Designing a minibinder against UPF0102 protein A3850_016365

The target is UPF0102 protein A3850_016365, from Lewinellaceae.

Target sequence: MKDSQQTGQLGEAIAEGYLHQRGFTIVESSYRYRRAEIDLIALKDETYYFIEVKTRRGLGHGHPTVAFTDAKKKLLAKAAAHFMYTANHEGAFRFDVISIVLHPNGQYDLEHLEDAFFPGLH

Starting binder sequence: QRKTLKFDPNDEEDKYEMGKYFAKNKKKLEKILEDLAKEDPGLAESQKKGMEEMIQFMKEIEEEKKKQ

Every structure and binding effect here is a computed estimate, not a measurement.

Round 1. Would I regret ordering a binder with F to L at position 22 and L to I at position 43? Prediction: probably; binding gets worse. In the binder's first helix, F22 only grazes target I14 and Y108, and leucine makes no lasting contact. In the second helix, I43 rests against target R57 and L102 as leucine did, while binder M51 gains contact with target I14. Lost bulk at 22 or branching at 43 could be responsible. The starting design remains the running best.

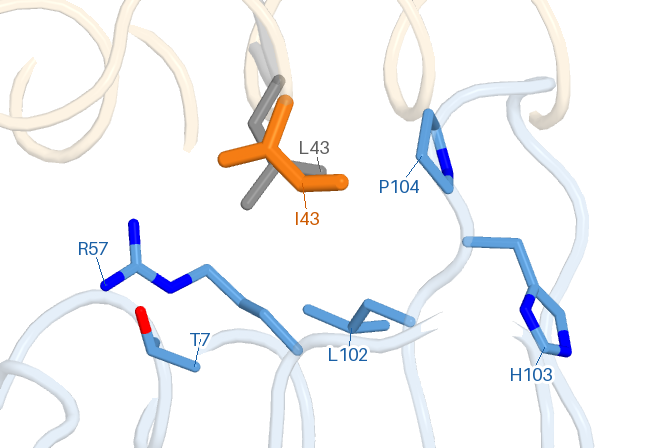
L to I at binder position 43 near target R57, L102 and P104, with the old side chain gray, the new one orange and target residues blue. Only one of the repeated predictions is pictured each time, with dashes for its possible hydrogen bonds; the text counts only contacts that most of the models share.

Round 2. How do L to M at position 5 and S to K at position 46 look for binding? Prediction: poor; binding deteriorates. In the binder's opening loop, M5 preserves the backbone hydrogen bond to target H112 and the contact with E114. In the second helix, K46 trades serine's hydrogen bond to the target P104 backbone for contact with N105, and binder Q47 loses its hold on target L102 and H103. Lysine looks the likelier cause, though it is not tested alone. Neither substitution is kept.

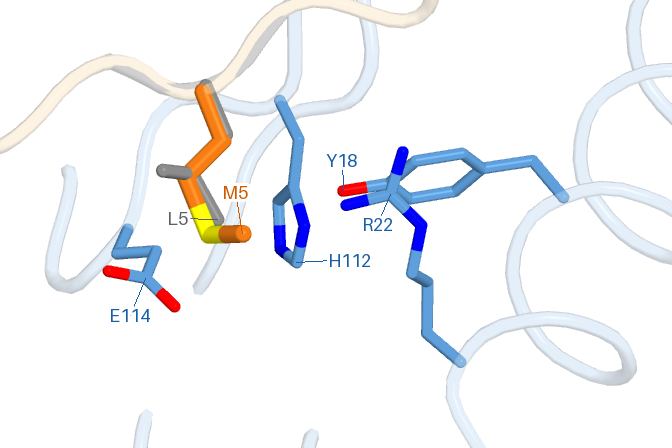
L to M at binder position 5, with target Y18, R22, H112 and E114.

Round 3. Would you keep or drop the variant with F to D at position 22? Prediction: drop it; binding suffers badly. The model cannot place this binder on the target with confidence. Since F22 hardly reaches target I14 and Y108, lost contacts explain little. Aspartate may put a charge in nonpolar surroundings or unsettle the binder's own helix.

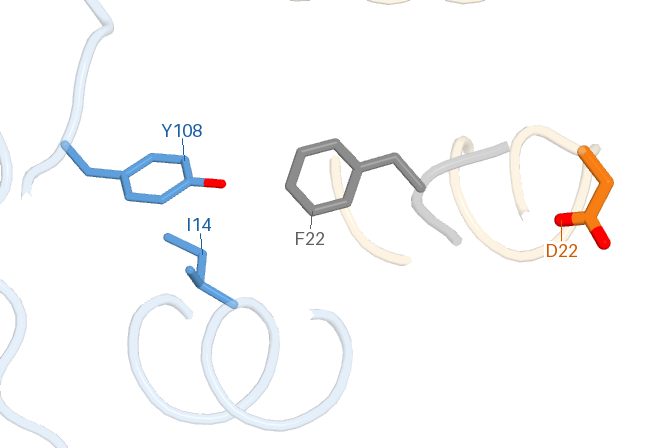
F to D at binder position 22, overlaid on the earlier design's pose, with target I14 and Y108.

Round 4. What does D to K at position 35 do to affinity for the target? Prediction: leaves it about the same. Either side chain lies against target Q6 from the binder's first helix, and glutamine is neutral, which may be why reversing the charge matters little. New contacts of binder R2 with target A116 and binder D40 with target R57 bring no evident benefit. The running best keeps D35.

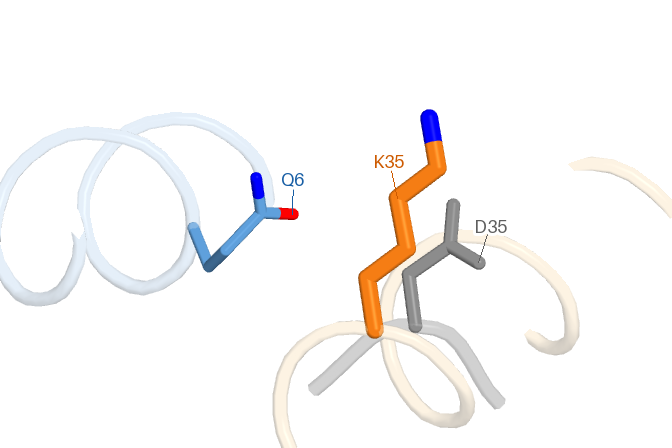
D to K at binder position 35, beside target Q6.

Round 5. Do K to E at position 3, K to A at 6, F to Y at 22 and E to N at 39 leave binding unchanged? Prediction: no, binding goes down. Binder E3 retains its backbone bond to target E114 but brings like charges together. A6 gives up the salt bridge to target E111, and N39 the hydrogen bond to target S4. Y22 stays as marginal a contact as phenylalanine. Poorer charge pairing is a plausible cause, but no single substitution can be blamed, and all are discarded.

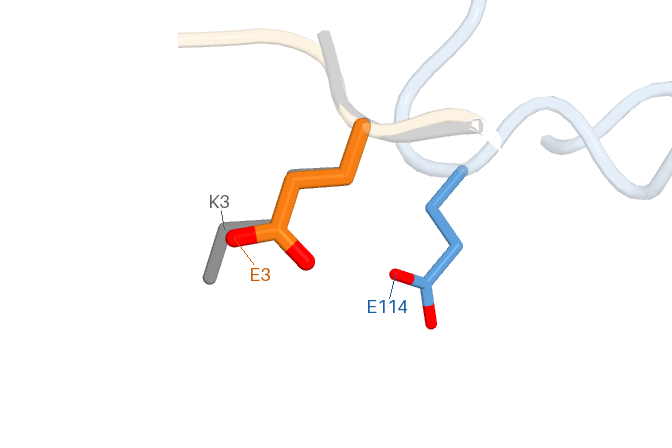
K to E at binder position 3, beside target E114.

Round 6. Would I regret ordering Y to W at position 21 with Q to D at position 47? Prediction: very likely; binding gets much worse. No reliable bound arrangement emerges. In the running best, binder Y21 lies along target E16, G17 and H20, while binder Q47 nestles against target L10, L102 and G106 and hydrogen-bonds to the H103 and Q107 backbones. Tryptophan may be too bulky, or aspartate too short and charged for a partly nonpolar site. The pair is set aside.

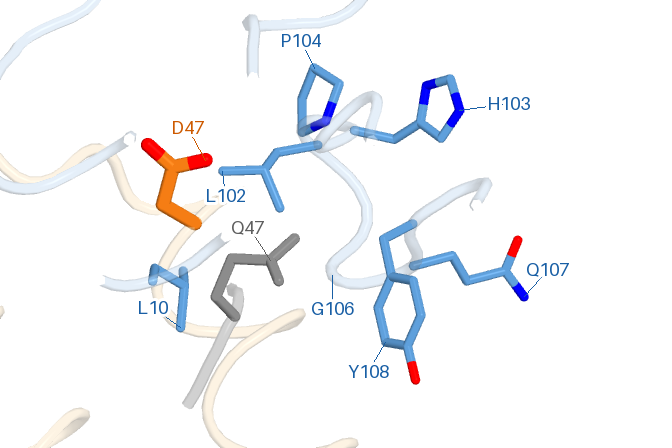
Q to D at binder position 47, overlaid on the earlier design's pose, with target L10, L102, H103, G106 and Y108.

Round 7. How do E to Y at position 39 and S to A at position 46 look for binding? Prediction: promising; binding improves. At the far end of the binder's first helix, Y39 gives up the hydrogen bond to target S4 and leans on target Q6, which binder D35 no longer touches. A46 replaces a hydrogen bond to the target P104 backbone with packing against that proline. Exposed hydrogen bonds compete with water, so packing may be worth more here, though the credit cannot be divided. Both substitutions enter the running best.

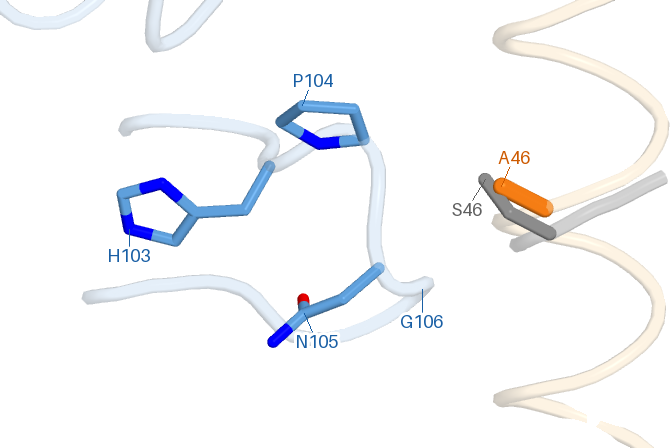
S to A at binder position 46, with target H103, P104, N105 and G106.

Round 8. Would you keep or drop the variant with F to K at position 7 and Q to Y at position 47? Prediction: drop it; binding suffers. Binder K7 holds the backbone bond to target L110 and still touches Y108 and L110, but loses Y18. Y47 retains glutamine's contacts and adds packing on target Q107. Elsewhere, binder M18, L43 and M54 part from target Y18, L102 and Y108 respectively. A charge in a nonpolar patch or a crowding ring could each loosen the fit.

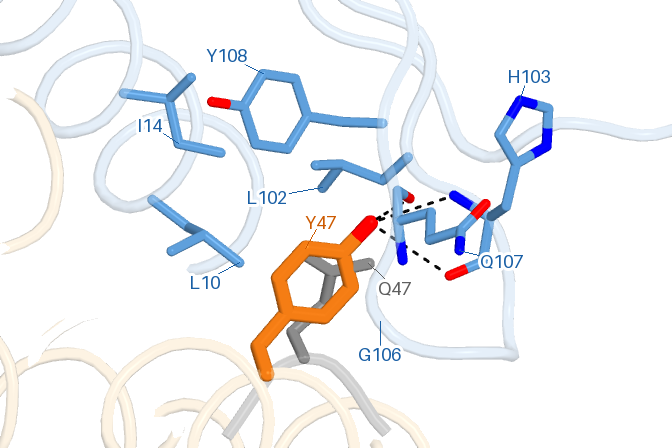
Q to Y at binder position 47, with target L10, I14, L102, G106, Q107 and Y108.

Round 9. What does L to F at position 29 do to affinity for the target? Prediction: raises it. From the binder's first helix, leucine only brushes L10 and A13 on the target's helix, whereas phenylalanine sits firmly against both. The larger ring probably fills a nonpolar gap. The gain comes even though binder Y21 loses its hydrogen bond to target E16, and binder M18 and M54 lose contact with target Y18 and Y108. F29 joins the running best.

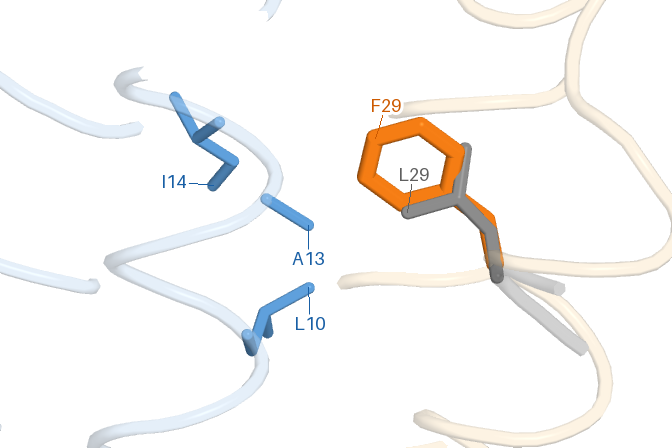
L to F at binder position 29, with target L10, A13 and I14.

Round 10. Does F to M at position 7 leave binding unchanged? Prediction: yes, essentially unchanged. Methionine keeps the binder loop's backbone bond to target L110, covers Y108 and L110, and also reaches Y18. A flexible nonpolar chain seems to serve this patch about as well as a ring. F7 stays in the running best.

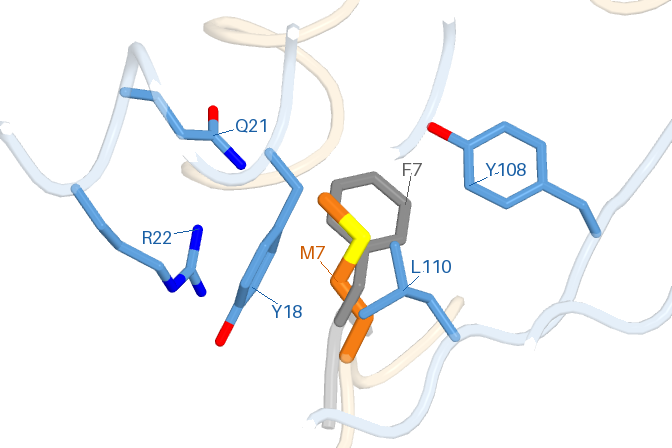
F to M at binder position 7, with target Y18, Y108 and L110.

Round 11. Would I regret ordering Q to Y at position 47 on its own? Prediction: very likely; binding gets much worse. Tyrosine again keeps glutamine's contacts and adds packing on target Q107. However, binder L43 leaves target R57 and L102 for P104, and binder A46 comes off P104. The ring appears to push the second helix out of place, which renewed contacts of binder F7 with target Y18 and binder Y21 with target E16 do not offset. The running best retains Q47.

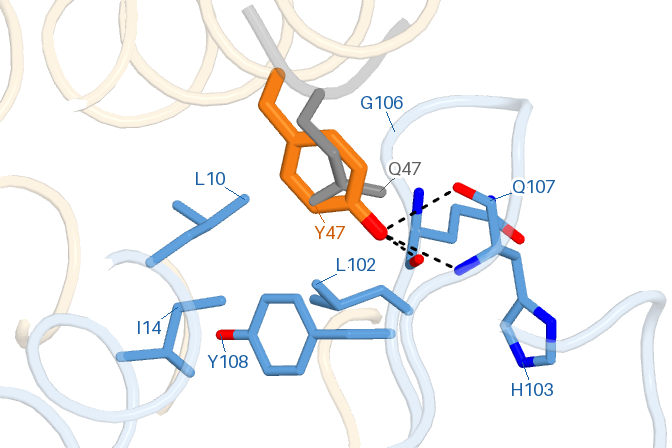
Q to Y at binder position 47, with target L10, L102, H103, G106, Q107 and Y108.

Round 12. How does A to Q at position 46 look for binding? Prediction: poor; binding deteriorates. Both side chains touch target P104, so the contacts do not explain the loss. Together with lysine in round 2, the result suggests that long polar side chains suit this spot less well than a small one. A46 stays.

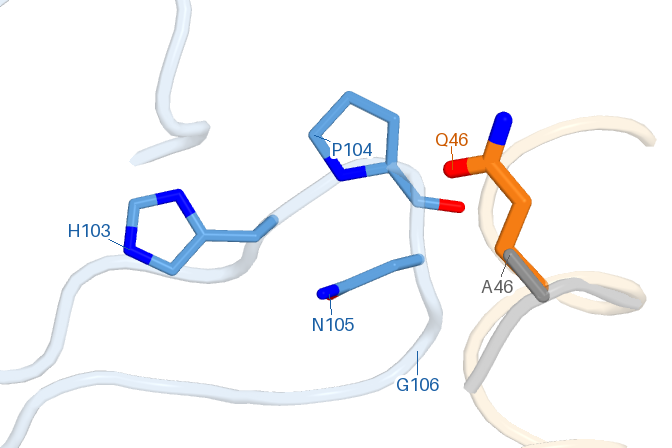
A to Q at binder position 46, with target H103, P104, N105 and G106.

Round 13. Would you keep or drop the variant with T to P at position 4, L to N at 5, P to F at 9 and Q to M at 47? Prediction: keep it; binding improves. In the binder's opening loop, P4 leaves target E111, and the backbones of P4 and K6 hydrogen-bond to target R22. N5 keeps its backbone bond to target H112 and adds a hydrogen bond to E114. F9 covers target Q107 and Y108, where proline hardly reached. M47 forgoes glutamine's hydrogen bonds but still fits against target L10, L102 and G106, a setting that should suit a nonpolar chain. There are costs: binder K3 moves from target E114 to the like-charged R22, binder K6 loses its salt bridge to target E111, and binder F7 its packing on target L110. The substitutions share the credit and all enter the running best.

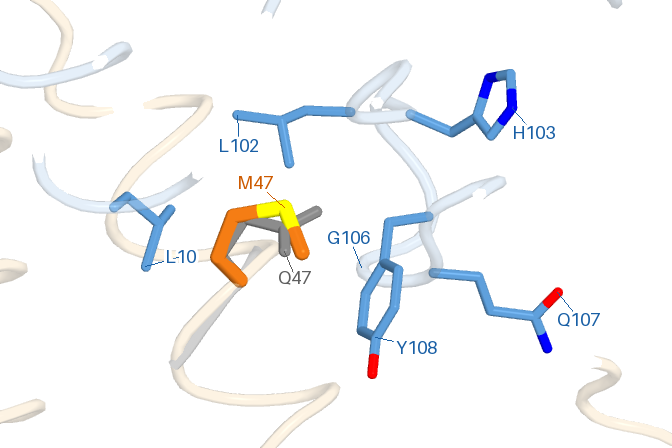
Q to M at binder position 47, with target L10, L102, H103, G106, Q107 and Y108.

Round 14. What does D to P at position 14 do to affinity for the target? Prediction: reduces it sharply. Early in the binder's first helix, D14 hydrogen-bonds to target Q21 and forms a salt bridge with R22. Proline can do neither, and binder K3 and P4 also lose touch with target R22. The aspartate probably anchors this corner, although proline may also distort the helix. D14 is retained.

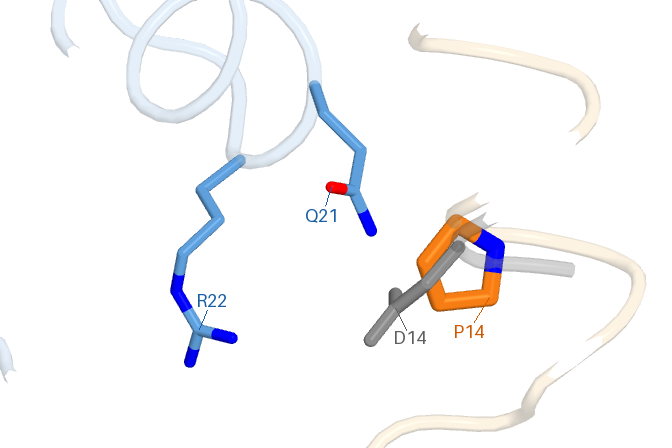
D to P at binder position 14, with target Q21 and R22.

Round 15. Do K to H at position 3 and K to L at position 6 leave binding unchanged? Prediction: no, binding goes down. Binder H3 escapes the like-charge pairing with target R22 but finds no lasting partner. L6 still touches target E111, yet the backbone bonds from binder positions 4 and 6 to target R22 disappear. Side-chain changes that break backbone bonds suggest the loop has shifted. Both lysines stay.

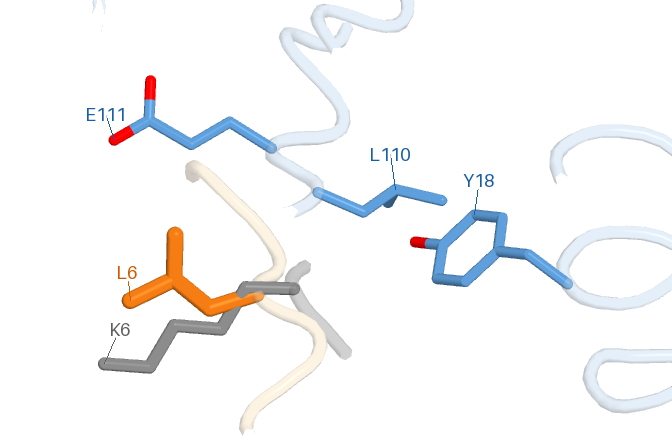
K to L at binder position 6, with target Y18, L110 and E111.

Round 16. Would I regret ordering P to V at position 4, F to P at 9, Y to F at 21 and M to F at 47? Prediction: probably; binding gets worse. Binder V4 swaps the backbone bond to target R22 for contact with E111, and P9 abandons target Q107 and Y108. F21 keeps target G17 and H20 and adds E16, while F47 gains target I14 and Y108 but loses L102. Binder K3 and K6 recover their bonds to target E114 and E111, without rescuing the variant. Losing the ring at 9 or adding one at 47 may matter, but neither is isolated. None is kept.

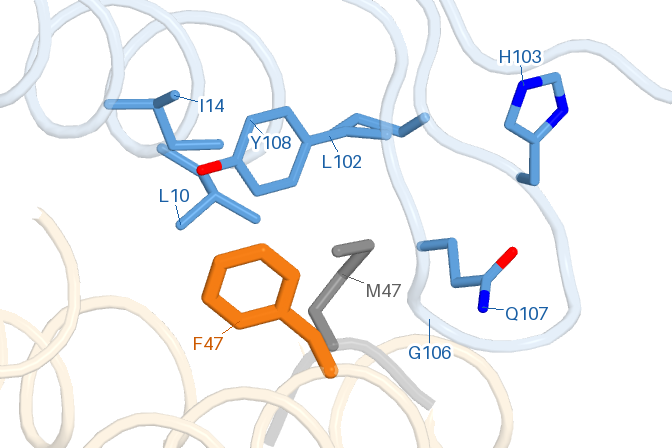
M to F at binder position 47, with target L10, I14, L102, G106 and Y108.

The best design overall comes from round 13 and carries forward the substitutions from rounds 7 and 9. It is predicted to bind far better than the start, with a confidently modelled interface.

Final binder sequence: QRKPNKFDFNDEEDKYEMGKYFAKNKKKFEKILEDLAKYDPGLAEAMKKGMEEMIQFMKEIEEEKKKQ

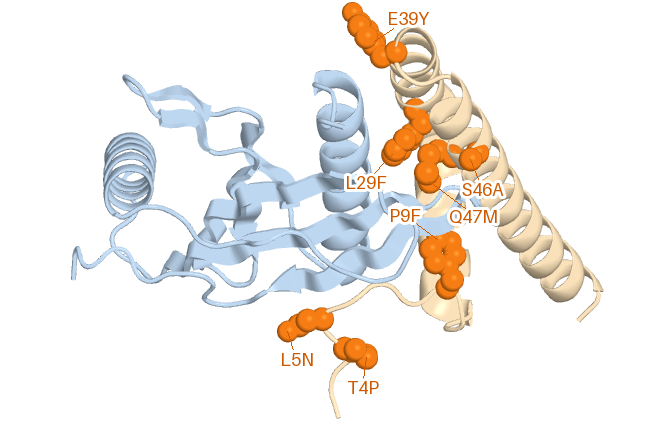
The final complex, with the target pale blue, the binder pale orange and side chains that differ from the start as orange spheres.

What does this target want from a binder? The predictions favor phenylalanine at binder position 29, against target L10 and A13, and aspartate at 14, facing target Q21 and R22. They favor a small residue at 46, beside target P104, and an unbranched, flexible one such as methionine at 47, among target L10, L102 and G106. The binder's opening loop should keep its backbone bonds to target R22, L110 and H112, with phenylalanine or methionine at 7. P4, N5, F9 and Y39 belong to the favored design, but like M47 their support comes only from combined substitutions. Position 35 tolerates either charge.

The predictions argue most strongly against aspartate at 22, proline at 14 and tyrosine at 47. They also disfavor long polar residues at 46 and, less certainly, other replacements of F22, phenylalanine or aspartate at 47, and replacing both lysines at 3 and 6.